# Nanobody mutations at the surface of an archaeal DUF59 protein

Target, a DUF59 domain-containing protein from Candidatus Woesearchaeota archaeon (possibly a single domain): MISKKELIEIFEDVIDPEINIDIWTMGLIYDYKIEKDRVWIKMTFTTPTCPFGPELIEEIKSKVLNKGLEFCDIDITFEPPWKPSEDLKEMLGIVD

Starting nanobody: QVQLQESGGGLVQAGGSLRLSCAASGSVSSRYTLTWYRQAPGKQREWVATMNKRGVPIYASSVEGRFTLSRDNAKNTVYLQMNSLKPEDTAVYYCNLRQGGDNYWGQGTQVTVSS

Backbone model:
Amino acid sequence: MISKKELIEIFEDVIDPEINIDIWTMGLIYDYKIEKDRVWIKMTFTTPTCPFGPELIEEIKSKVLNKGLEFCDIDITFEPPWKPSEDLKEMLGIVD
Amino acid sequence: QVQLQESGGGLVQAGGSLRLSCAASGSVSSRYTLTWYRQAPGKQREWVATMNKRGVPIYASSVEGRFTLSRDNAKNTVYLQMNSLKPEDTAVYYCNLRQGGDNYWGQGTQVTVSS
């Protein structure tokens, strides 16, 4: 069984190649559920046409399964549309 | 627990160079994000540069081409090489380290650039 902290560390190790910031800090992870042998993840991308989406999904799945889990299920949604997280705005000095 | 210590600040003439250091001690992983911020008196804190977990640097447009990040993993230290310094670079510079969802801050180092 993976811990919450271990799962967040995986998200922090997955880098969005367009801005070079990890997907956790960007706020791309909307929800997750941890069970004994599986993880469910609900996430988004900055746009629906992200060309790196399949590669990012495979990277997340690979890292989760390498922790010894049997299943990693990823649901992609664009509802709500992605907005930069408050942490990302503060980190990069973005003003709405 | 992680502790950060900035060093290398000081007084320099415009056009000069300084190298700041952010030394990390304690429970430091090999996979952290390190960010430099700066804050001048009466101004909001400003992002300067970030080195992501893969060691790739990202720079604010105001410093790109003049500042360079590098990392020495043996010393758990990240350097900010600041060249072609301008009076508007005058600020207290802070490093921030992020790992495992936690944030750690240094106490800051003063950089003063005179004209």

The site combines acidic helical surface (target E12, D13, E59 and E90), a loop carrying I15, N20 and I21, and the helical residues T25 and M91. The nanobody, numbered sequentially along its chain, meets it through its CDRs and part of its framework. All structures and binding outcomes here are computed, and none is measured. Each variant carries one nanobody mutation and is compared with the template, the best design up to that point.

## CDR3 and CDR2 around the acidic helix and loop

If we introduce G101->D in CDR3, the prediction is looser binding. The backbone of G101 hydrogen-bonds to target E12, whereas the variant has no reliable pose. Aspartate may be repelled by E12 or may restrict a backbone that needs glycine's freedom.

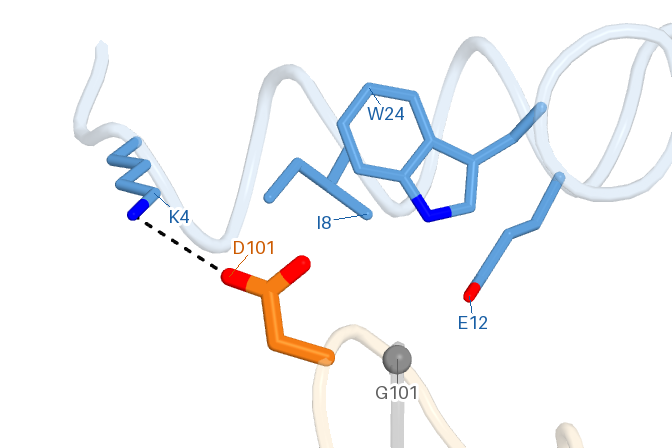
G101->D near target K4, I8, E12 and W24, with the old side chain gray, the new one orange and target residues blue. These views use one predicted model apiece and draw its polar contacts as dashes; the text goes by what most predictions agree on, which may be fewer bonds.

Predicted affinity after D102->H, also in CDR3, stands below that of the template. D102 only grazes target K5, and the histidine variant cannot be placed with confidence. A weak attraction to the lysine may be lost, though so slight a contact explains little.

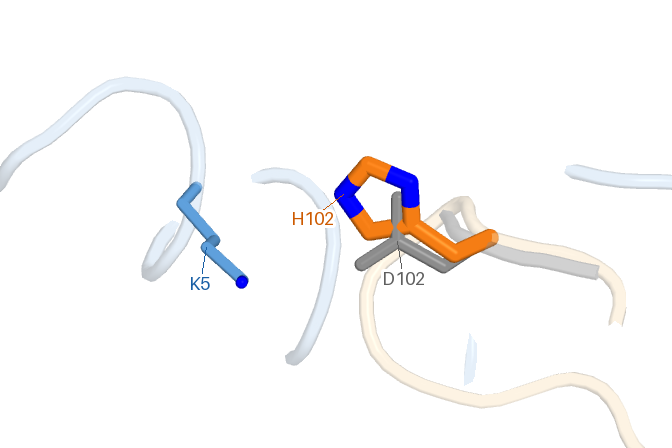
D102->H near target K5, with the variant laid onto the template's pose.

With V56->S in CDR2, modelled binding is diminished. Valine rests against target N20, and the serine variant finds no dependable pose. The smaller, polar side chain probably covers this part of the loop less well.

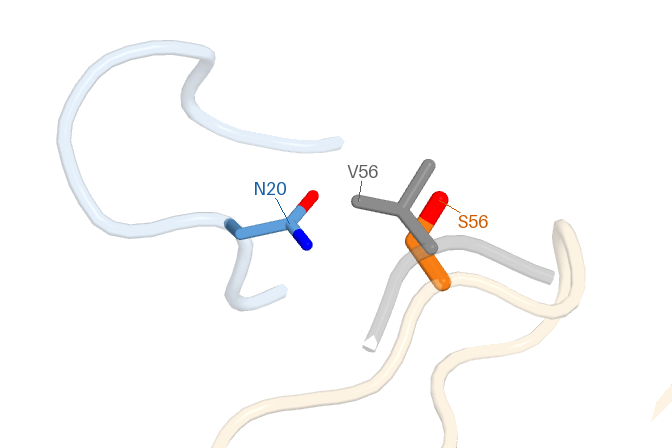
V56->S beside target N20.

The K53->R variant, in CDR2, is a stronger predicted binder and becomes the template. Lysine packs against target E12 and D13 but forms a salt bridge only with E12. Arginine gives up the D13 packing and pairs with both acids, which its broad guanidinium group may span more easily.

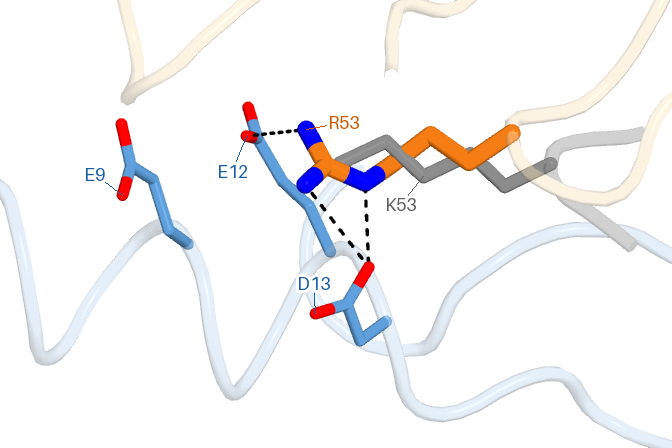
K53->R with target E9, E12 and D13.

## The surface around target T25 and M91

Introducing T35->Q in CDR1 loosens predicted binding. Threonine and glutamine both make only marginal contact with target M91, so the contacts do not account for the loss.

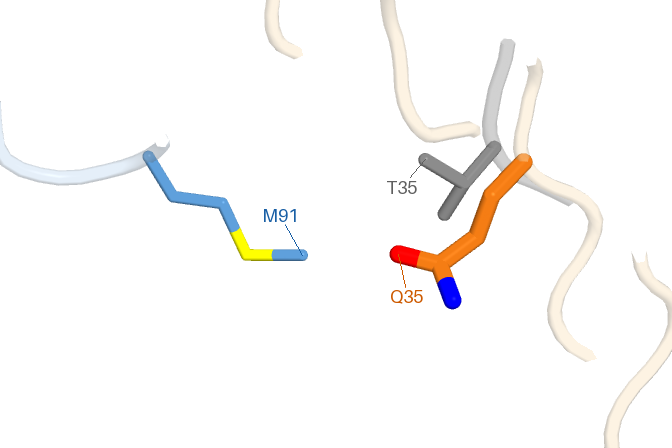
T35->Q near target M91.

Computed affinity after R98->H in CDR3 falls far below the template's. R98 hydrogen-bonds to target T25 in the starting design but only brushes it in the present template, and the histidine variant has no trustworthy pose. Arginine's reach or its charge near an acidic surface may matter more than that contact suggests.

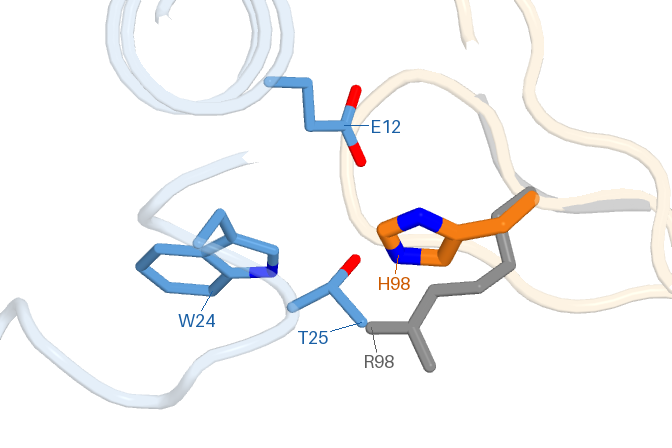
R98->H near target E12, W24 and T25, with the variant laid onto the template's pose.

With T35->Y, predicted binding is roughly preserved, and the template keeps threonine. Tyrosine turns a glancing contact with target M91 into packing. Added contact with the methionine from this position thus brings no clear benefit.

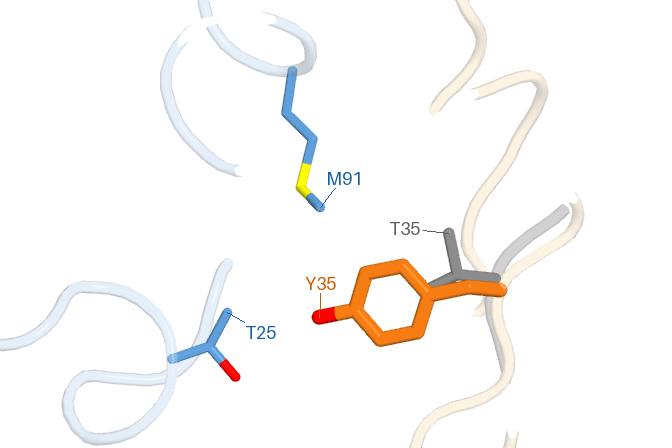
T35->Y with target T25 and M91.

## CDR1 and CDR2 from the acidic helix to the hydrophobic patch

The V56->F variant is a weaker predicted binder than the template. Phenylalanine packs against target N20 just as valine does, gaining no new partner. Since serine also loses ground, the position appears to favor a nonpolar side chain of moderate size.

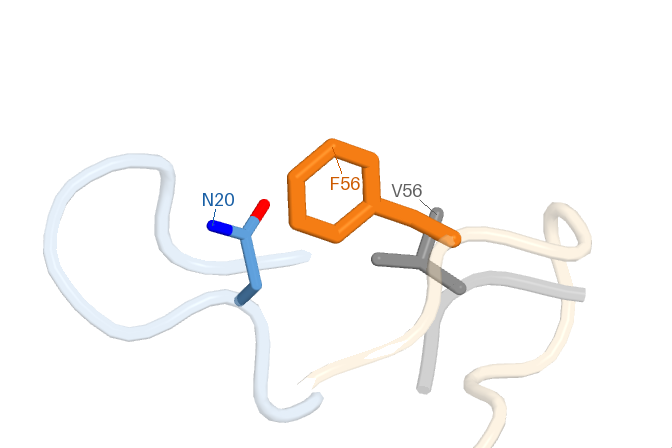
V56->F beside target N20.

If we introduce R31->E in CDR1, modelled binding is far looser. Arginine forms a salt bridge with target D13, while the glutamate variant yields no confident arrangement. Reversing the charge probably replaces attraction with repulsion.

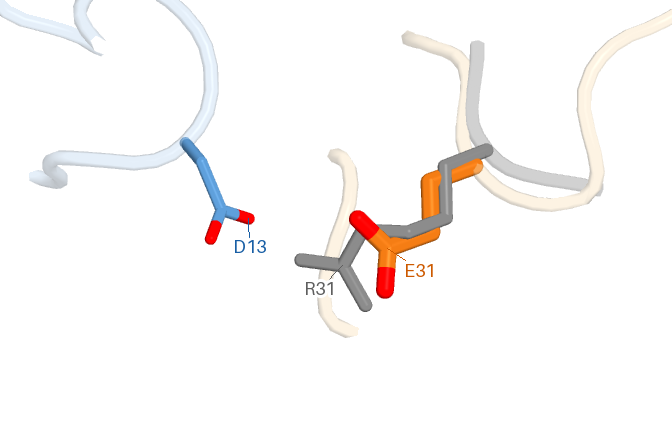
R31->E near target D13.

Expected affinity after I58->M in CDR2 stands below the template's. Both side chains lie against target N20 and I21, leaving the loss unexplained by contacts. The more rigid, branched isoleucine may simply fit at lower cost than flexible methionine.

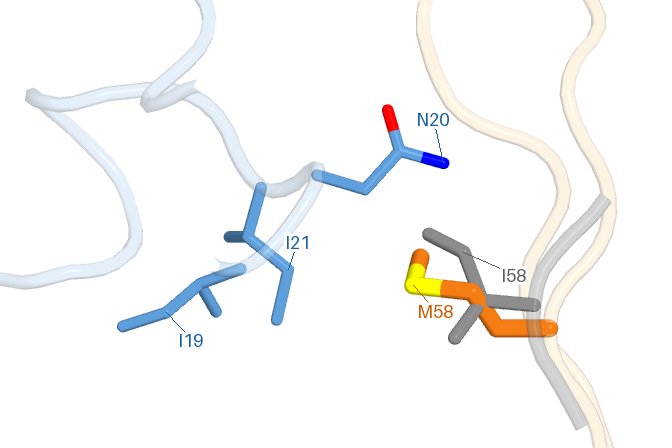
I58->M with target I19, N20 and I21.

With T50->F in CDR2, predicted binding is greatly enhanced, and the mutation joins R53 in the template. Threonine hardly reaches target M91 in the preceding template, whereas phenylalanine packs against I21, T25 and M91. The ring appears to fill a largely nonpolar space among them, outweighing the contact that nanobody I58 loses with target N20.

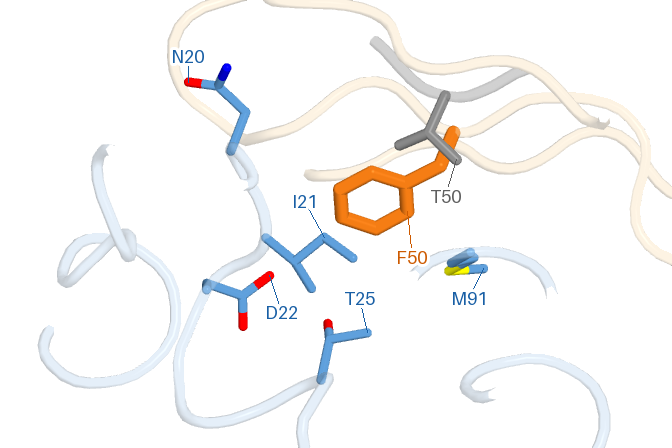
T50->F with target N20, I21, D22, T25 and M91.

The R31->N variant is about equivalent to the template in predicted binding and is not adopted. Asparagine loses the salt bridge to target D13 and makes no lasting contact of its own. The bridge therefore seems dispensable in this template, suggesting that glutamate's earlier penalty comes mainly from its negative charge.

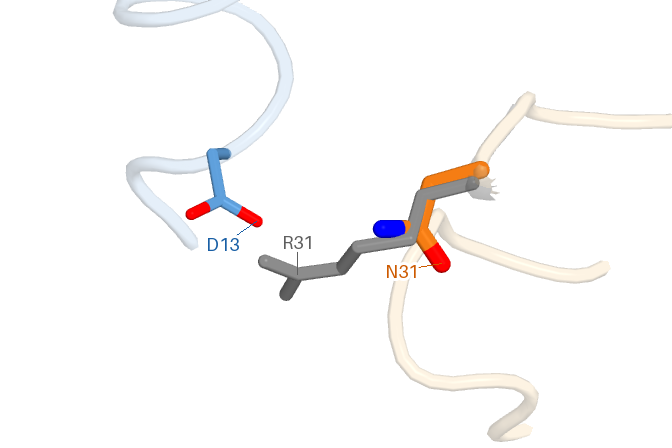
R31->N near target D13.

## Contacts along the target loop and acidic helix

Introducing N52->L in CDR2 gives far looser predicted binding. Asparagine packs against target I15 and hydrogen-bonds to the backbone of N20, while the leucine variant has no well-defined pose. Leucine is similar in size but cannot make that bond, which likely helps position CDR2 on the loop.

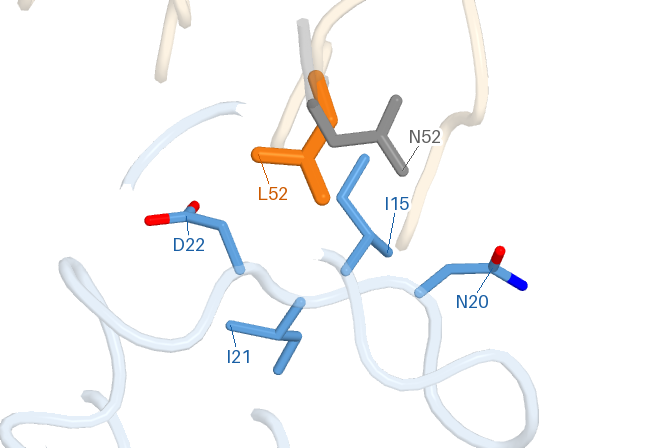
N52->L near target I15, N20, I21 and D22, with the variant laid onto the template's pose.

Modelled affinity after V56->I stands about level with the template's, so valine stays. Isoleucine retains the packing on target N20, and nanobody R98 regains its hydrogen bond to target T25. Taken with serine and phenylalanine, this points to a preference for a branched aliphatic residue.

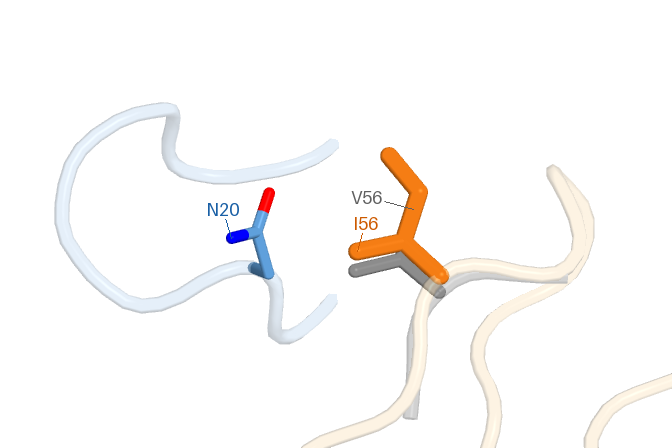
V56->I beside target N20.

With S29->R in CDR1, predicted binding is essentially preserved, and the template is unchanged. Serine has no persistent target contact, while arginine packs against E9 and forms a salt bridge with it. The bond from nanobody R98 to target T25 also reappears. An exposed ion pair may gain too little over solvation by water to make a difference.

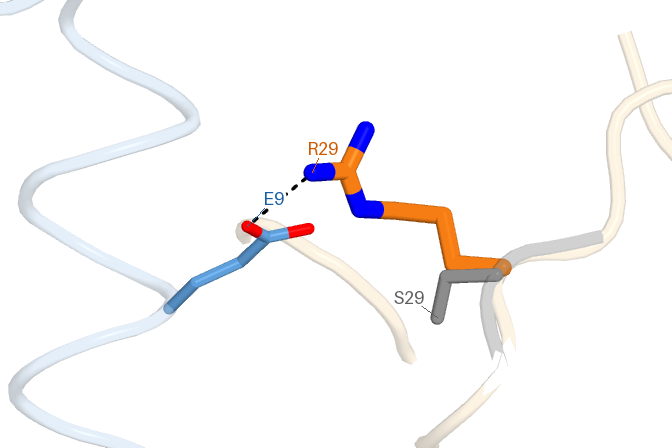
S29->R with target E9.

The R53->V variant is a stronger predicted binder and becomes the template. Valine gives up arginine's salt bridges to target E12 and D13, keeps the packing on E12 and restores it on D13. Charge is evidently not required here. Arginine may pair with the acids better than lysine does, yet a compact side chain may fit better still, without the cost of ordering and desolvating a long, charged one.

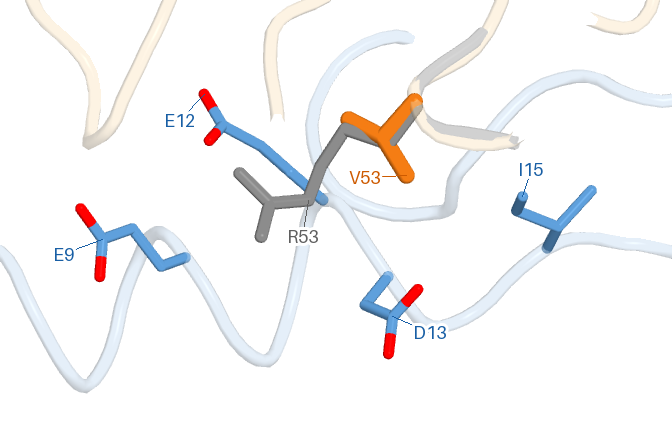
R53->V with target E9, E12, D13 and I15.

If we introduce G101->Y, the prediction is far looser binding, and glycine is retained. Tyrosine packs against target K4, I8 and W24 and hydrogen-bonds to target Y32. However, the backbone bond to E12 disappears, and nanobody V53 loses its packing on target D13. As with aspartate, adding a side chain seems to disturb the close approach that glycine allows.

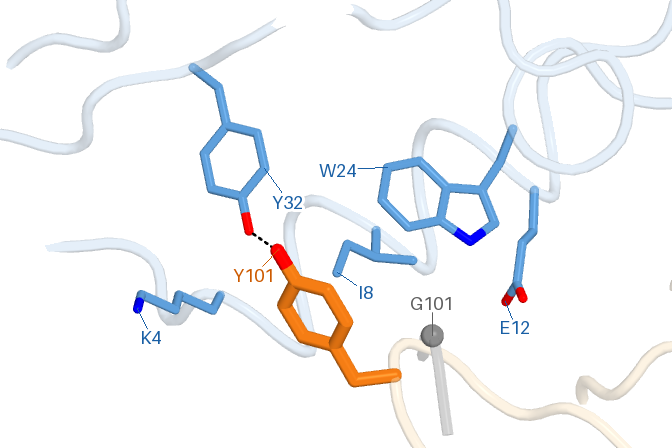
G101->Y with target K4, I8, E12, W24 and Y32.

## The assembled interface

The best design carries T50->F and K53->V, the latter reached by way of arginine. It is predicted to bind far better than the starting nanobody, and its interface is modelled with confidence.

Final nanobody: QVQLQESGGGLVQAGGSLRLSCAASGSVSSRYTLTWYRQAPGKQREWVAFMNVRGVPIYASSVEGRFTLSRDNAKNTVYLQMNSLKPEDTAVYYCNLRQGGDNYWGQGTQVTVSS

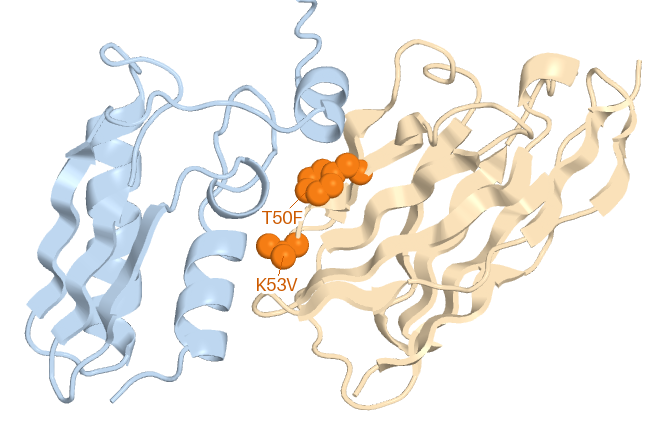
The final complex, with the target pale blue, the nanobody pale orange and the side chains that differ from the start as orange spheres.

The predictions favor a binder that places an aromatic ring at position 50 against target I21, T25 and M91, and compact valine at 53 against E12 and D13. Along the target loop, they favor N52 for its hydrogen bond to the N20 backbone, valine or isoleucine at 56, and isoleucine at 58. In CDR3, they favor keeping R98, D102 and G101, whose backbone joins that of G100 in bonding to target E12.

Other modelled contacts are untested by mutation. Nanobody R54 pairs with target D13 and E59, despite lying near the like charge of K63. In the framework, Y37 and R45 engage target D87, and W47 lies against E90 and M91.

The predictions argue against acidic residues at 31 or 101, bulk at 101, leucine at 52, serine or phenylalanine at 56, and glutamine at 35. Although the site is acidic, the salt bridges from positions 29 and 31 add little, and the largest predicted gain comes from filling the nonpolar space beside target M91.